# Fitting an antibody to a bacterial Se/S carrier-like domain

How can an antibody cover exposed nonpolar side chains without stranding the charges beside them? That is the problem posed by this target, a bacterial putative Se/S carrier protein-like domain-containing protein, whose site mixes both across helices, loops and strands.

Target sequence: MNAQQYCVFLFPSVSYVLKAEKILKDRKIDHKLIPVPRQISADCGVCLRIAVDQQEIVVGMLQGTADWESMVLL

Starting antibody Fv: VH: QVQLVQSGAEVKKPGASVKVSCKASGYTFTDGWMHWVRQAPGQGLEWMGRIVPVDGYTKYAPRLQDRVTMTRDTSTSTVYMELSSLRSEDTAVYYCAREENQGGLDYWGQGTTVTVSS VL: DVVMTQSPLSLPVTLGQPASISCKSSQSVTLLNSKWSLHWFQQRPGQSPRRLIYKISNRASGVPDRFSGSGSGTDFTLKISRVEAEDVGVYYCMQRLQSPITFGQGTRLEIK

Predicted complex (target, then binder):
């Protein structure tokens, strides 16, 4: 047992965030929409948080459909 | 076959603006993202920003965000980059480059030389 | 910003010999074996850059198999097994993990 490590995906717009969330919901991938942490960006917005160990699966689901701008380890 | 054709070379004075066009063909214009990258003489590559053609949303490099504007016209499959308040250090070749499926910048325009001199 | 540092910056090579170019990032660009975030470009004299290797190790269309890419974490390598005259140019690595996108300074490959 250890602290769960997370990463966040930042998207170009709200519509991309919602599309990504729908894909993850349909595939039953645990995720959370959180406000973009201030240490990552001064811009307001929402990003998609997932467990780091699911990163490769999520990338495979989103590429070409809900492309992202950046990914940051928390 | 994918082609990105840019507008011709420009000579500008300091304080002016320049607008470079990039016309895309050979693919569905709204399926990829369009980036702009510049290269000063004898220097490396500097990312300026990108536009998402389907929605028109932009992201700019922080160093340039108060001077750069990117737009697109989906009816002509063309992206535009405008840089204002030009300085001599803006002298460079300006490239448009496509990105699909997180595969990097897979196709590049021929480049547009912008020279800023007094 | 993620800083990409290439070495060497100048690489004179004898025709037919191998060449190796290093690219080091200031922070990890592959989270748990993610390969999508690191790419290589070739710029021949007087030409636009072209994609050479994408997602660390995949050759772009039309790129000969003498080119290969590898690496993980902060350390990445582009290798040319047998340098040919057409390989003269500047090679750049690029990280796509975080905005702003950043490139290495470039490695100029020349035939000596």
């Amino acid at each position: 047992m250890n602290a769960q490590q997370y990463c966040v995906f930042l998207f170009p717009s709200v519509s991309y965030v919602l599309k990504a969330e729908k894909i993850l919901k349909d595939r039953k991938i645990d995720h959370k929409l959180i406000p973009v942490p201030r240490q990552i960006s001064a811009d307001c917005g929402v990003c998609l948080r997932i467990a780091v160990d699911q990163q490769e699966i999520v990338v495979g689901m989103l590429q070409g459909t809900a492309d992202w701008e950046s990914m940051v380890l928390l | 076959q994918v082609q990105l054709v840019q507008s011709g070379a420009e000579v500008k004075k300091p304080g002016a603006s320049v607008k470079v066009s990039c016309k895309a063909s050979g693919y569905t214009f709204t399926d990829g993202w369009m980036h702009w990258v510049r290269q000063a003489p004898g220097q490396g590559l500097e990312w300026m920003g990108r536009i998402v053609p389907v929605d028109g949303y932009t992201k700019y490099a922080p160093r340039l965000q108060d001077r750069v504007t990117m737009t697109r016209d989906t009816s002509t499959s063309t992206v535009y980059m405008e840089l204002s308040s030009l300085r001599s250090e803006d002298t460079a070749v300006y490239y448009c480059a496509r990105e699909e499926n997180q595969g990097g910048l897979d196709y590049w325009g021929q480049g547009t030389t912008v020279t800023v001199s007094s | 910003d993620v800083v990409m540092t290439q070495s060497p910056l100048s690489l004179p090579v004898t025709l037919g010999q191998p060449a190796s170019i290093s690219c080091k990032s200031s922070q990890s660009v592959t989270l748990l074996n993610s390969k999508w975030s690191l790419h290589w470009f070739q710029q021949r004299p007087g030409q636009s850059p072209r994609r050479l290797i994408y997602k660390i190790s995949n050759r772009a269309s039309g790129v000969p198999d003498r080119f290969s890419g590898s690496g993980s974490g902060t350390d990445f390598t582009l290798k040319i097994s047998r340098v040919e005259a057409e390989d003269v140019g500047v090679y750049y690595c690029m990280q796509r993990l975080q905005s702003p996108i950043t490139f290495g300074q470039g490695t100029r490959l020349e035939i000596k």

Each reported effect rests on a computed assessment of a predicted structure; neither is measured. Numbering is sequential along each chain, rather than by an antibody scheme. The starting Fv is the first working design, against which changes are compared.

## Heavy-chain Q to V at position 102, light-chain S to N at position 34

Heavy-chain Q102 touches target Q63 and W68 and hydrogen-bonds to the W68 backbone. Light-chain S34 hydrogen-bonds to target Q55. What is the expected outcome of valine and asparagine here?

Prediction: Probably diminished binding, so the working design stays. No reliable pose emerges. Valine cannot make a side-chain hydrogen bond, but either change could be responsible.

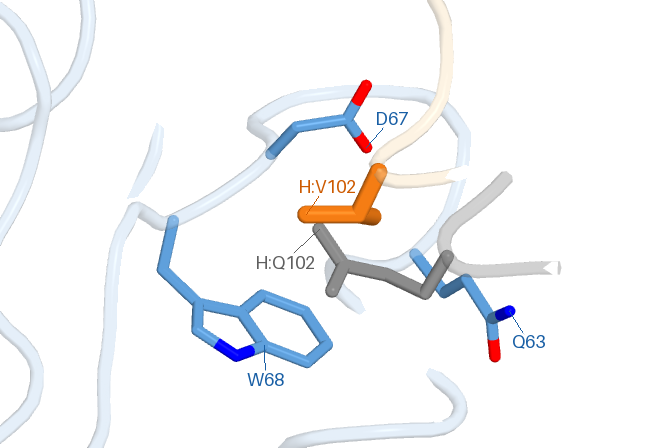
Heavy-chain Q to V at position 102, with the old side chain gray, the new one orange, and target Q63, D67 and W68 blue. Each close-up shows one of several predicted models, with close polar atoms joined by dashes; the discussion ignores those that don't recur across predictions.

## Heavy-chain W to K at position 33, light-chain N to Y at position 33

Heavy-chain W33 lies against target P12, D67, W68 and E69, while light-chain N33 grazes target E56. Would I regret ordering the lysine and tyrosine design?

Prediction: Probably; modelled binding worsens, and neither change is kept. The pose is uncertain, though losing tryptophan's broad ring is a plausible cause.

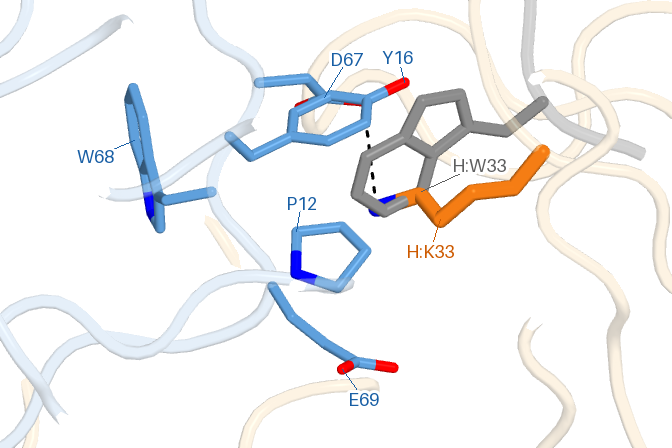
Heavy-chain W to K at position 33, beside target P12, Y16, D67, W68 and E69.

## Heavy-chain W to G at position 33 and V to F at position 52

Heavy-chain W33 shares target P12 with heavy-chain V52, which also touches target Y16. Do glycine and phenylalanine in their places compromise binding?

Prediction: Yes, binding is expected to suffer, and both are dropped. The model cannot place this design reliably. Glycine presumably leaves a gap that the nearby phenylalanine does not make up for.

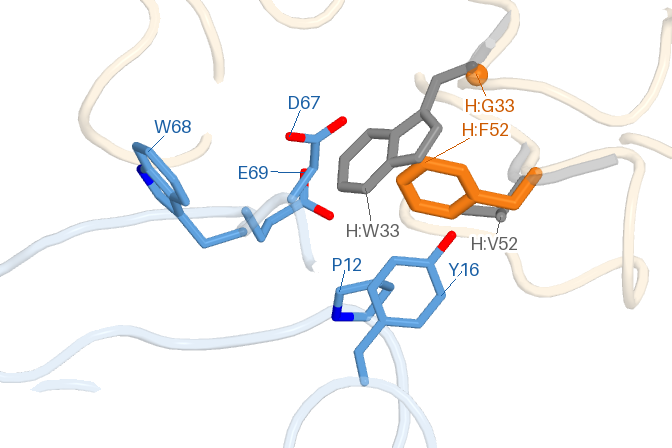
Heavy-chain W to G at position 33 and V to F at position 52, laid onto the earlier pose beside target P12, Y16 and W68.

## Light-chain L to V at position 32

Light-chain L32, in CDR-L1, rests on target V52. With the shorter valine, would the antibody hold on more firmly?

Prediction: No, probably about as firmly, so leucine stays. Valine touches target Q55 and M71 instead, apparently an even trade.

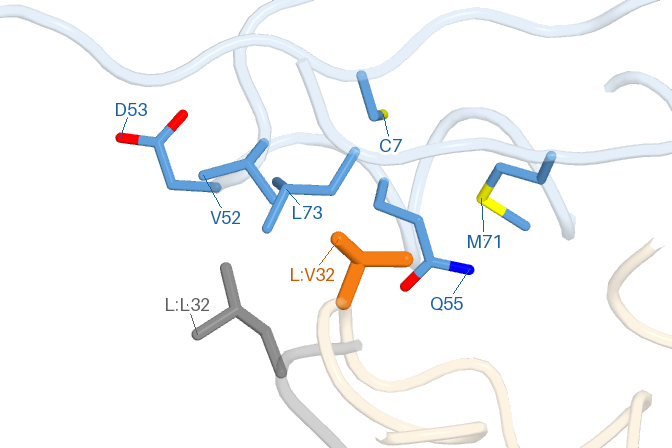
Light-chain L to V at position 32, near target V52, Q55 and M71.

## Light-chain K to T at position 55 and S to H at position 99

Light-chain K55 brushes target Q63, and the backbone of light-chain S99 hydrogen-bonds to target S70. Would threonine and histidine loosen the hold?

Prediction: Unlikely; the computed hold is about the same, and neither is adopted. Threonine makes no lasting contact. Histidine gives up the S70 bond for packing and a hydrogen bond with target E69. Elsewhere, gains at target P12, S13 and Y16 may offset losses at Q63, W68 and E69.

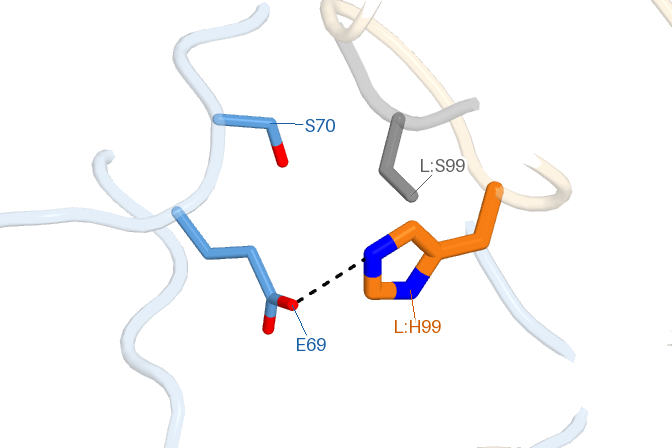
Light-chain S to H at position 99, beside target E69 and S70.

## Light-chain L to I at position 31 and S to M at position 99

Light-chain L31 sits against target M71 and L73, while light-chain S99 offers its backbone bond to target S70. What should we expect from isoleucine and methionine?

Prediction: Probably improved binding, and this becomes the working design. Isoleucine keeps both contacts and adds a hydrogen bond from its backbone to target Q55. Methionine keeps the S70 bond and lies along target E69. Heavy-chain K59 now forms a salt bridge with E69, and light-chain Q98 reaches S70. Adding contacts while preserving the old ones likely helps, though neither change can be credited alone.

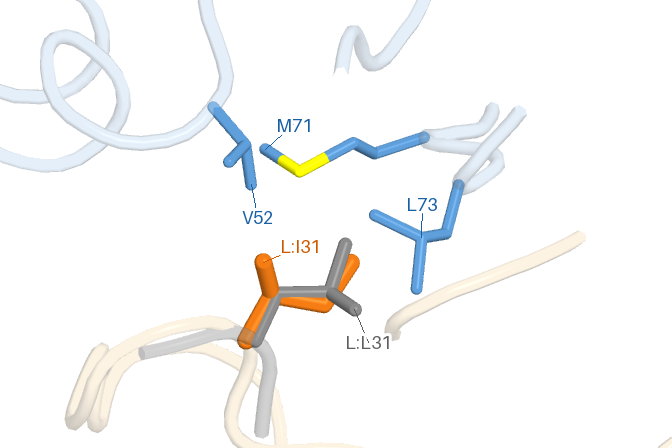
Light-chain L to I at position 31, among target V52, M71 and L73.

## Light-chain L to D at position 97

Light-chain L97, in CDR-L3, touches target M71, and their backbones share a hydrogen bond. Is aspartate here an order I would regret?

Prediction: Probably; computed binding gets worse, so leucine remains. Aspartate loses both interactions and only grazes target S70, and the heavy-chain K59 salt bridge disappears. A charge beside nonpolar M71 likely unsettles the backbone pairing, outweighing new contacts at target P12 and Y16.

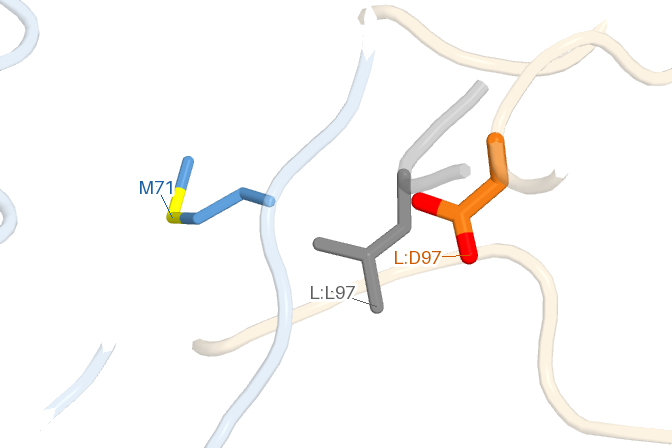
Light-chain L to D at position 97, beside target M71.

## Light-chain I to F at position 31 and M to Y at position 99

Light-chain I31 engages target Q55, M71 and L73, and light-chain M99 engages target E69 and S70. Do two aromatic replacements compromise binding?

Prediction: Yes, predicted binding is far weaker, and the working design stands. The rings may be too bulky, but there is no trustworthy pose to show it.

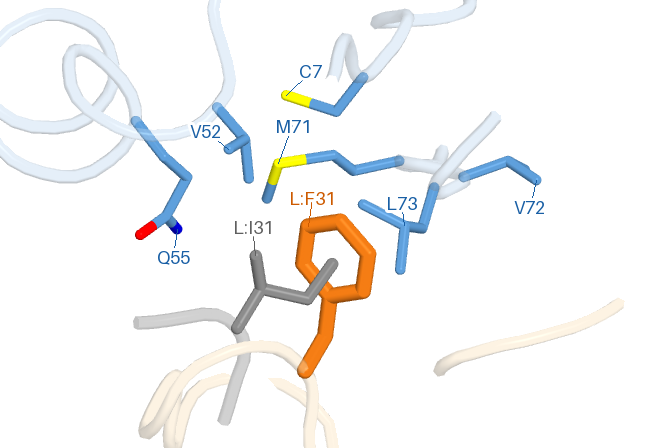
Light-chain I to F at position 31, near target V52, Q55, M71 and L73.

## Light-chain L to V at position 32, beside I31

Light-chain L32 now touches target V52 and D53. Would valine give a firmer hold in this setting?

Prediction: No, the modelled hold is about as firm, and leucine is retained. Valine reaches the same two residues, suggesting that leucine's extra carbon contributes little.

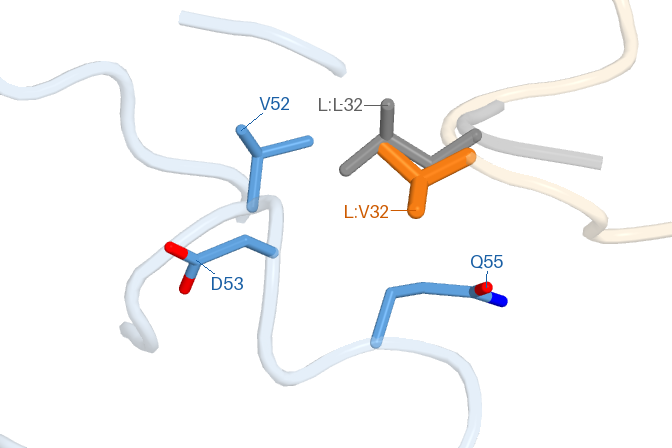
Light-chain L to V at position 32, near target V52, D53 and Q55.

## Heavy-chain V to E at position 54 and Y to S at position 57

In CDR-H2, heavy-chain V54 scarcely reaches target Y16, and heavy-chain Y57 leans on target S13. Would glutamate and serine weaken the hold?

Prediction: Unlikely; the hold is expected to tighten greatly, and both enter the working design. Glutamate lies against Y16, hydrogen-bonds to it and forms a salt bridge with target K19. Serine touches target P12, and heavy-chain D55 gains a hydrogen bond to S13. A carboxylate suits this helix's hydroxyl and positive charge, and the smaller serine may let the loop settle, but their contributions are not separated.

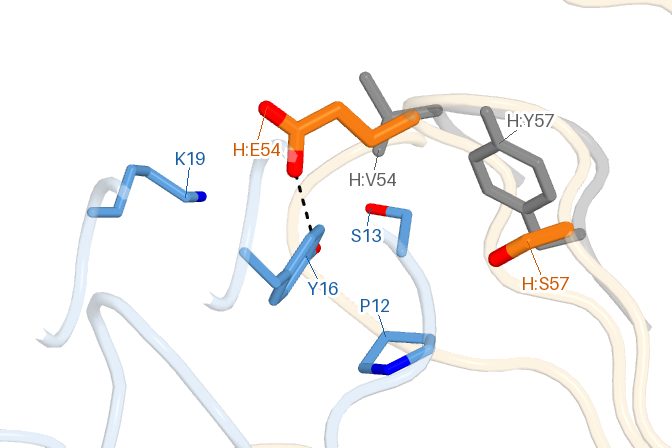
Heavy-chain V to E at position 54 and Y to S at position 57, facing target P12, S13, Y16 and K19.

## Heavy-chain D to I at position 55

Heavy-chain D55 hydrogen-bonds to target S13. What is the expected effect of nonpolar isoleucine?

Prediction: Probably unchanged binding, so aspartate stays. Isoleucine covers target P12 and Y16, and heavy-chain S57 bonds to the P12 backbone. These gains seem to balance losses that include the S13 bond and the salt bridge to target K19.

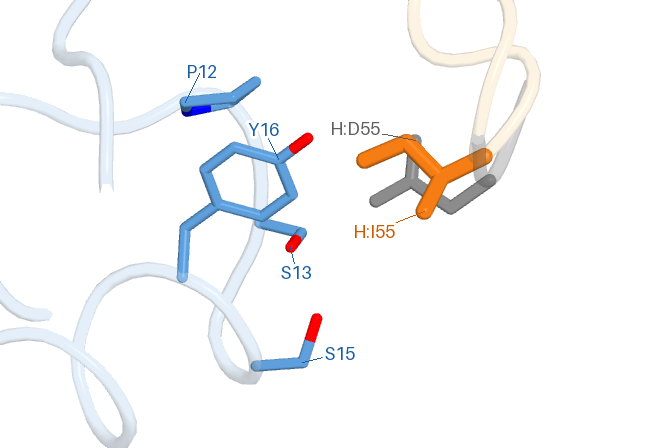
Heavy-chain D to I at position 55, near target P12, S13, S15 and Y16.

## Light-chain I to F at position 31 and M to Y at position 99, with heavy-chain E54 and S57

Light-chain I31 and M99 touch target M71 and E69, and their backbones bond to target Q55 and S70, respectively. Would I regret ordering the aromatic pair now?

Prediction: Probably; modelled binding declines, and the pair is set aside. Phenylalanine touches target M71 and L73, and tyrosine touches E69, but both backbone bonds vanish. Light-chain W36 also loses its bond to Q55. The rings plausibly push the light-chain loops out of position.

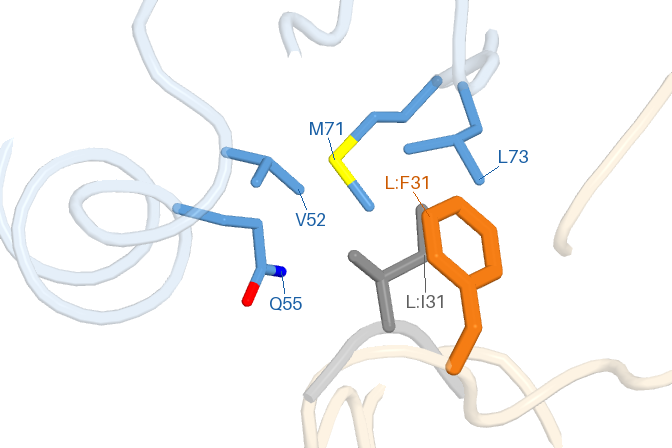
Light-chain I to F at position 31, among target V52, Q55, M71 and L73.

## Light-chain L to M at position 97

Light-chain L97 now meets target M71 through their backbone hydrogen bond. Does methionine compromise binding?

Prediction: No, predicted binding is intact but no better, so leucine stays. Methionine preserves the bond and adds packing against M71, while two light-chain bonds to target Q55 lapse. Unlike aspartate, both nonpolar side chains appear compatible with the backbone pairing.

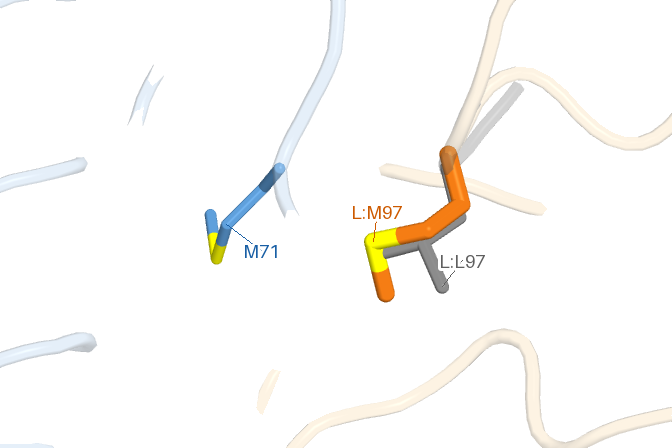
Light-chain L to M at position 97, beside target M71.

## Light-chain L to G at position 32

Light-chain L32 still rests on target V52 and D53. With that side chain removed, would the antibody hold on more firmly?

Prediction: Yes, more firmly in the model, and glycine joins the working design. It only skims V52, but neighbouring light-chain I31 now settles against that residue. Glycine may supply room or backbone freedom that neither leucine nor valine allows.

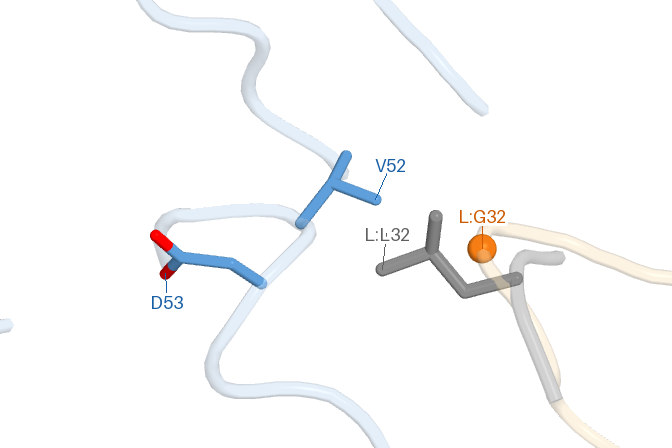
Light-chain L to G at position 32, beside target V52 and D53.

## Light-chain S to G at position 34

Light-chain S34 now makes only glancing contact with target Q55. Would glycine here loosen the hold?

Prediction: Unlikely; the expected hold is about the same, and serine is kept. Glycine brushes Q55 just as lightly, so the hydroxyl seems dispensable in this setting.

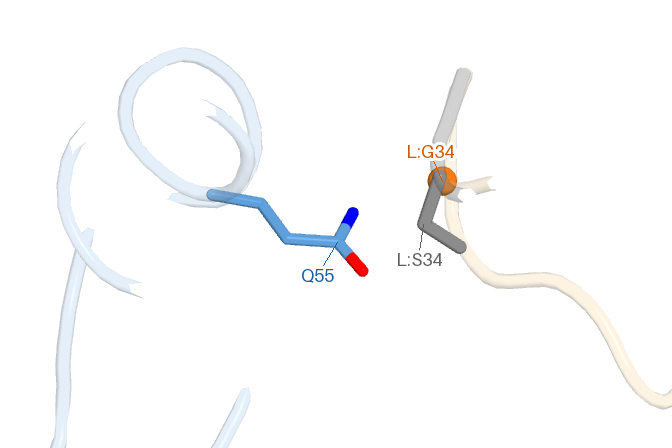
Light-chain S to G at position 34, beside target Q55.

## Light-chain V to I at position 29 and M to Y at position 99

Light-chain V29 has no consistent target contact, while light-chain M99 engages target E69 and S70. What outcome is expected from isoleucine and tyrosine?

Prediction: Probably diminished binding, so neither is adopted. Isoleucine likewise makes no lasting contact. Tyrosine touches E69 but loses the S70 bond, although the backbone of light-chain G32 gains one to target Q55. Tyrosine is the likelier cause, but it is never tested alone. The earlier histidine design loses the same bond without a predicted penalty, so that loss is an incomplete explanation.

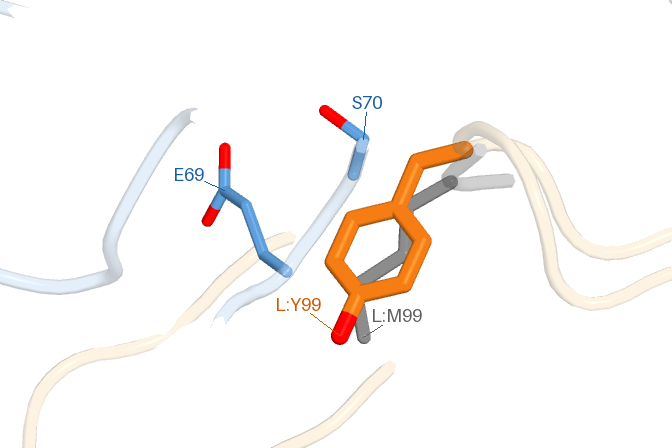
Light-chain M to Y at position 99, beside target E69 and S70.

## The resulting design

The best design carries heavy-chain E54 and S57 with light-chain I31, G32 and M99. Its interface is confidently modelled, and its predicted binding is far better than the start's.

Final sequence: VH: QVQLVQSGAEVKKPGASVKVSCKASGYTFTDGWMHWVRQAPGQGLEWMGRIVPEDGSTKYAPRLQDRVTMTRDTSTSTVYMELSSLRSEDTAVYYCAREENQGGLDYWGQGTTVTVSS VL: DVVMTQSPLSLPVTLGQPASISCKSSQSVTIGNSKWSLHWFQQRPGQSPRRLIYKISNRASGVPDRFSGSGSGTDFTLKISRVEAEDVGVYYCMQRLQMPITFGQGTRLEIK

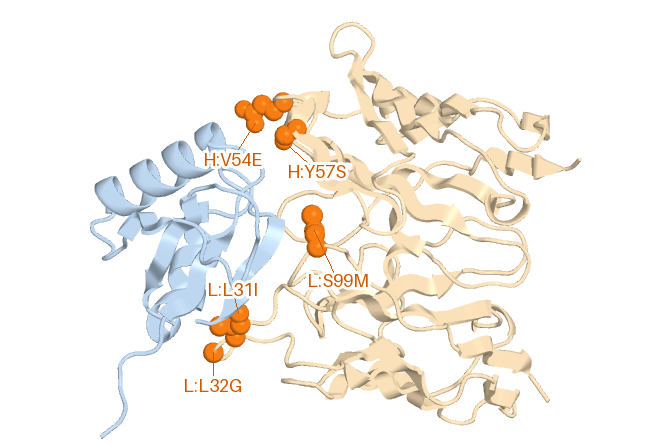
The whole complex, with the target pale blue, the antibody pale orange and side chains that differ from the start as orange spheres.

## What this target wants

On the heavy chain, the predictions favor a broad aromatic at position 33, spanning target P12, Y16 and D67 to E69. Basic R50 and K59 pair with target E69, and polar Q102 bonds to the target W68 backbone. Acidic E54, facing target Y16 and K19, is favored together with a small residue at 57.

On the light chain, they favor isoleucine at 31 against target V52, M71 and L73, with glycine beside it and W36 covering target V59, W68 and M71. Leucine or methionine at 97 and flexible methionine at 99 maintain backbone hydrogen bonds along the target strand.

They argue against aspartate at light-chain 97 and, with less certainty because these changes come in pairs, against removing heavy-chain W33 or Q102, or placing phenylalanine at light-chain 31 or tyrosine at 99.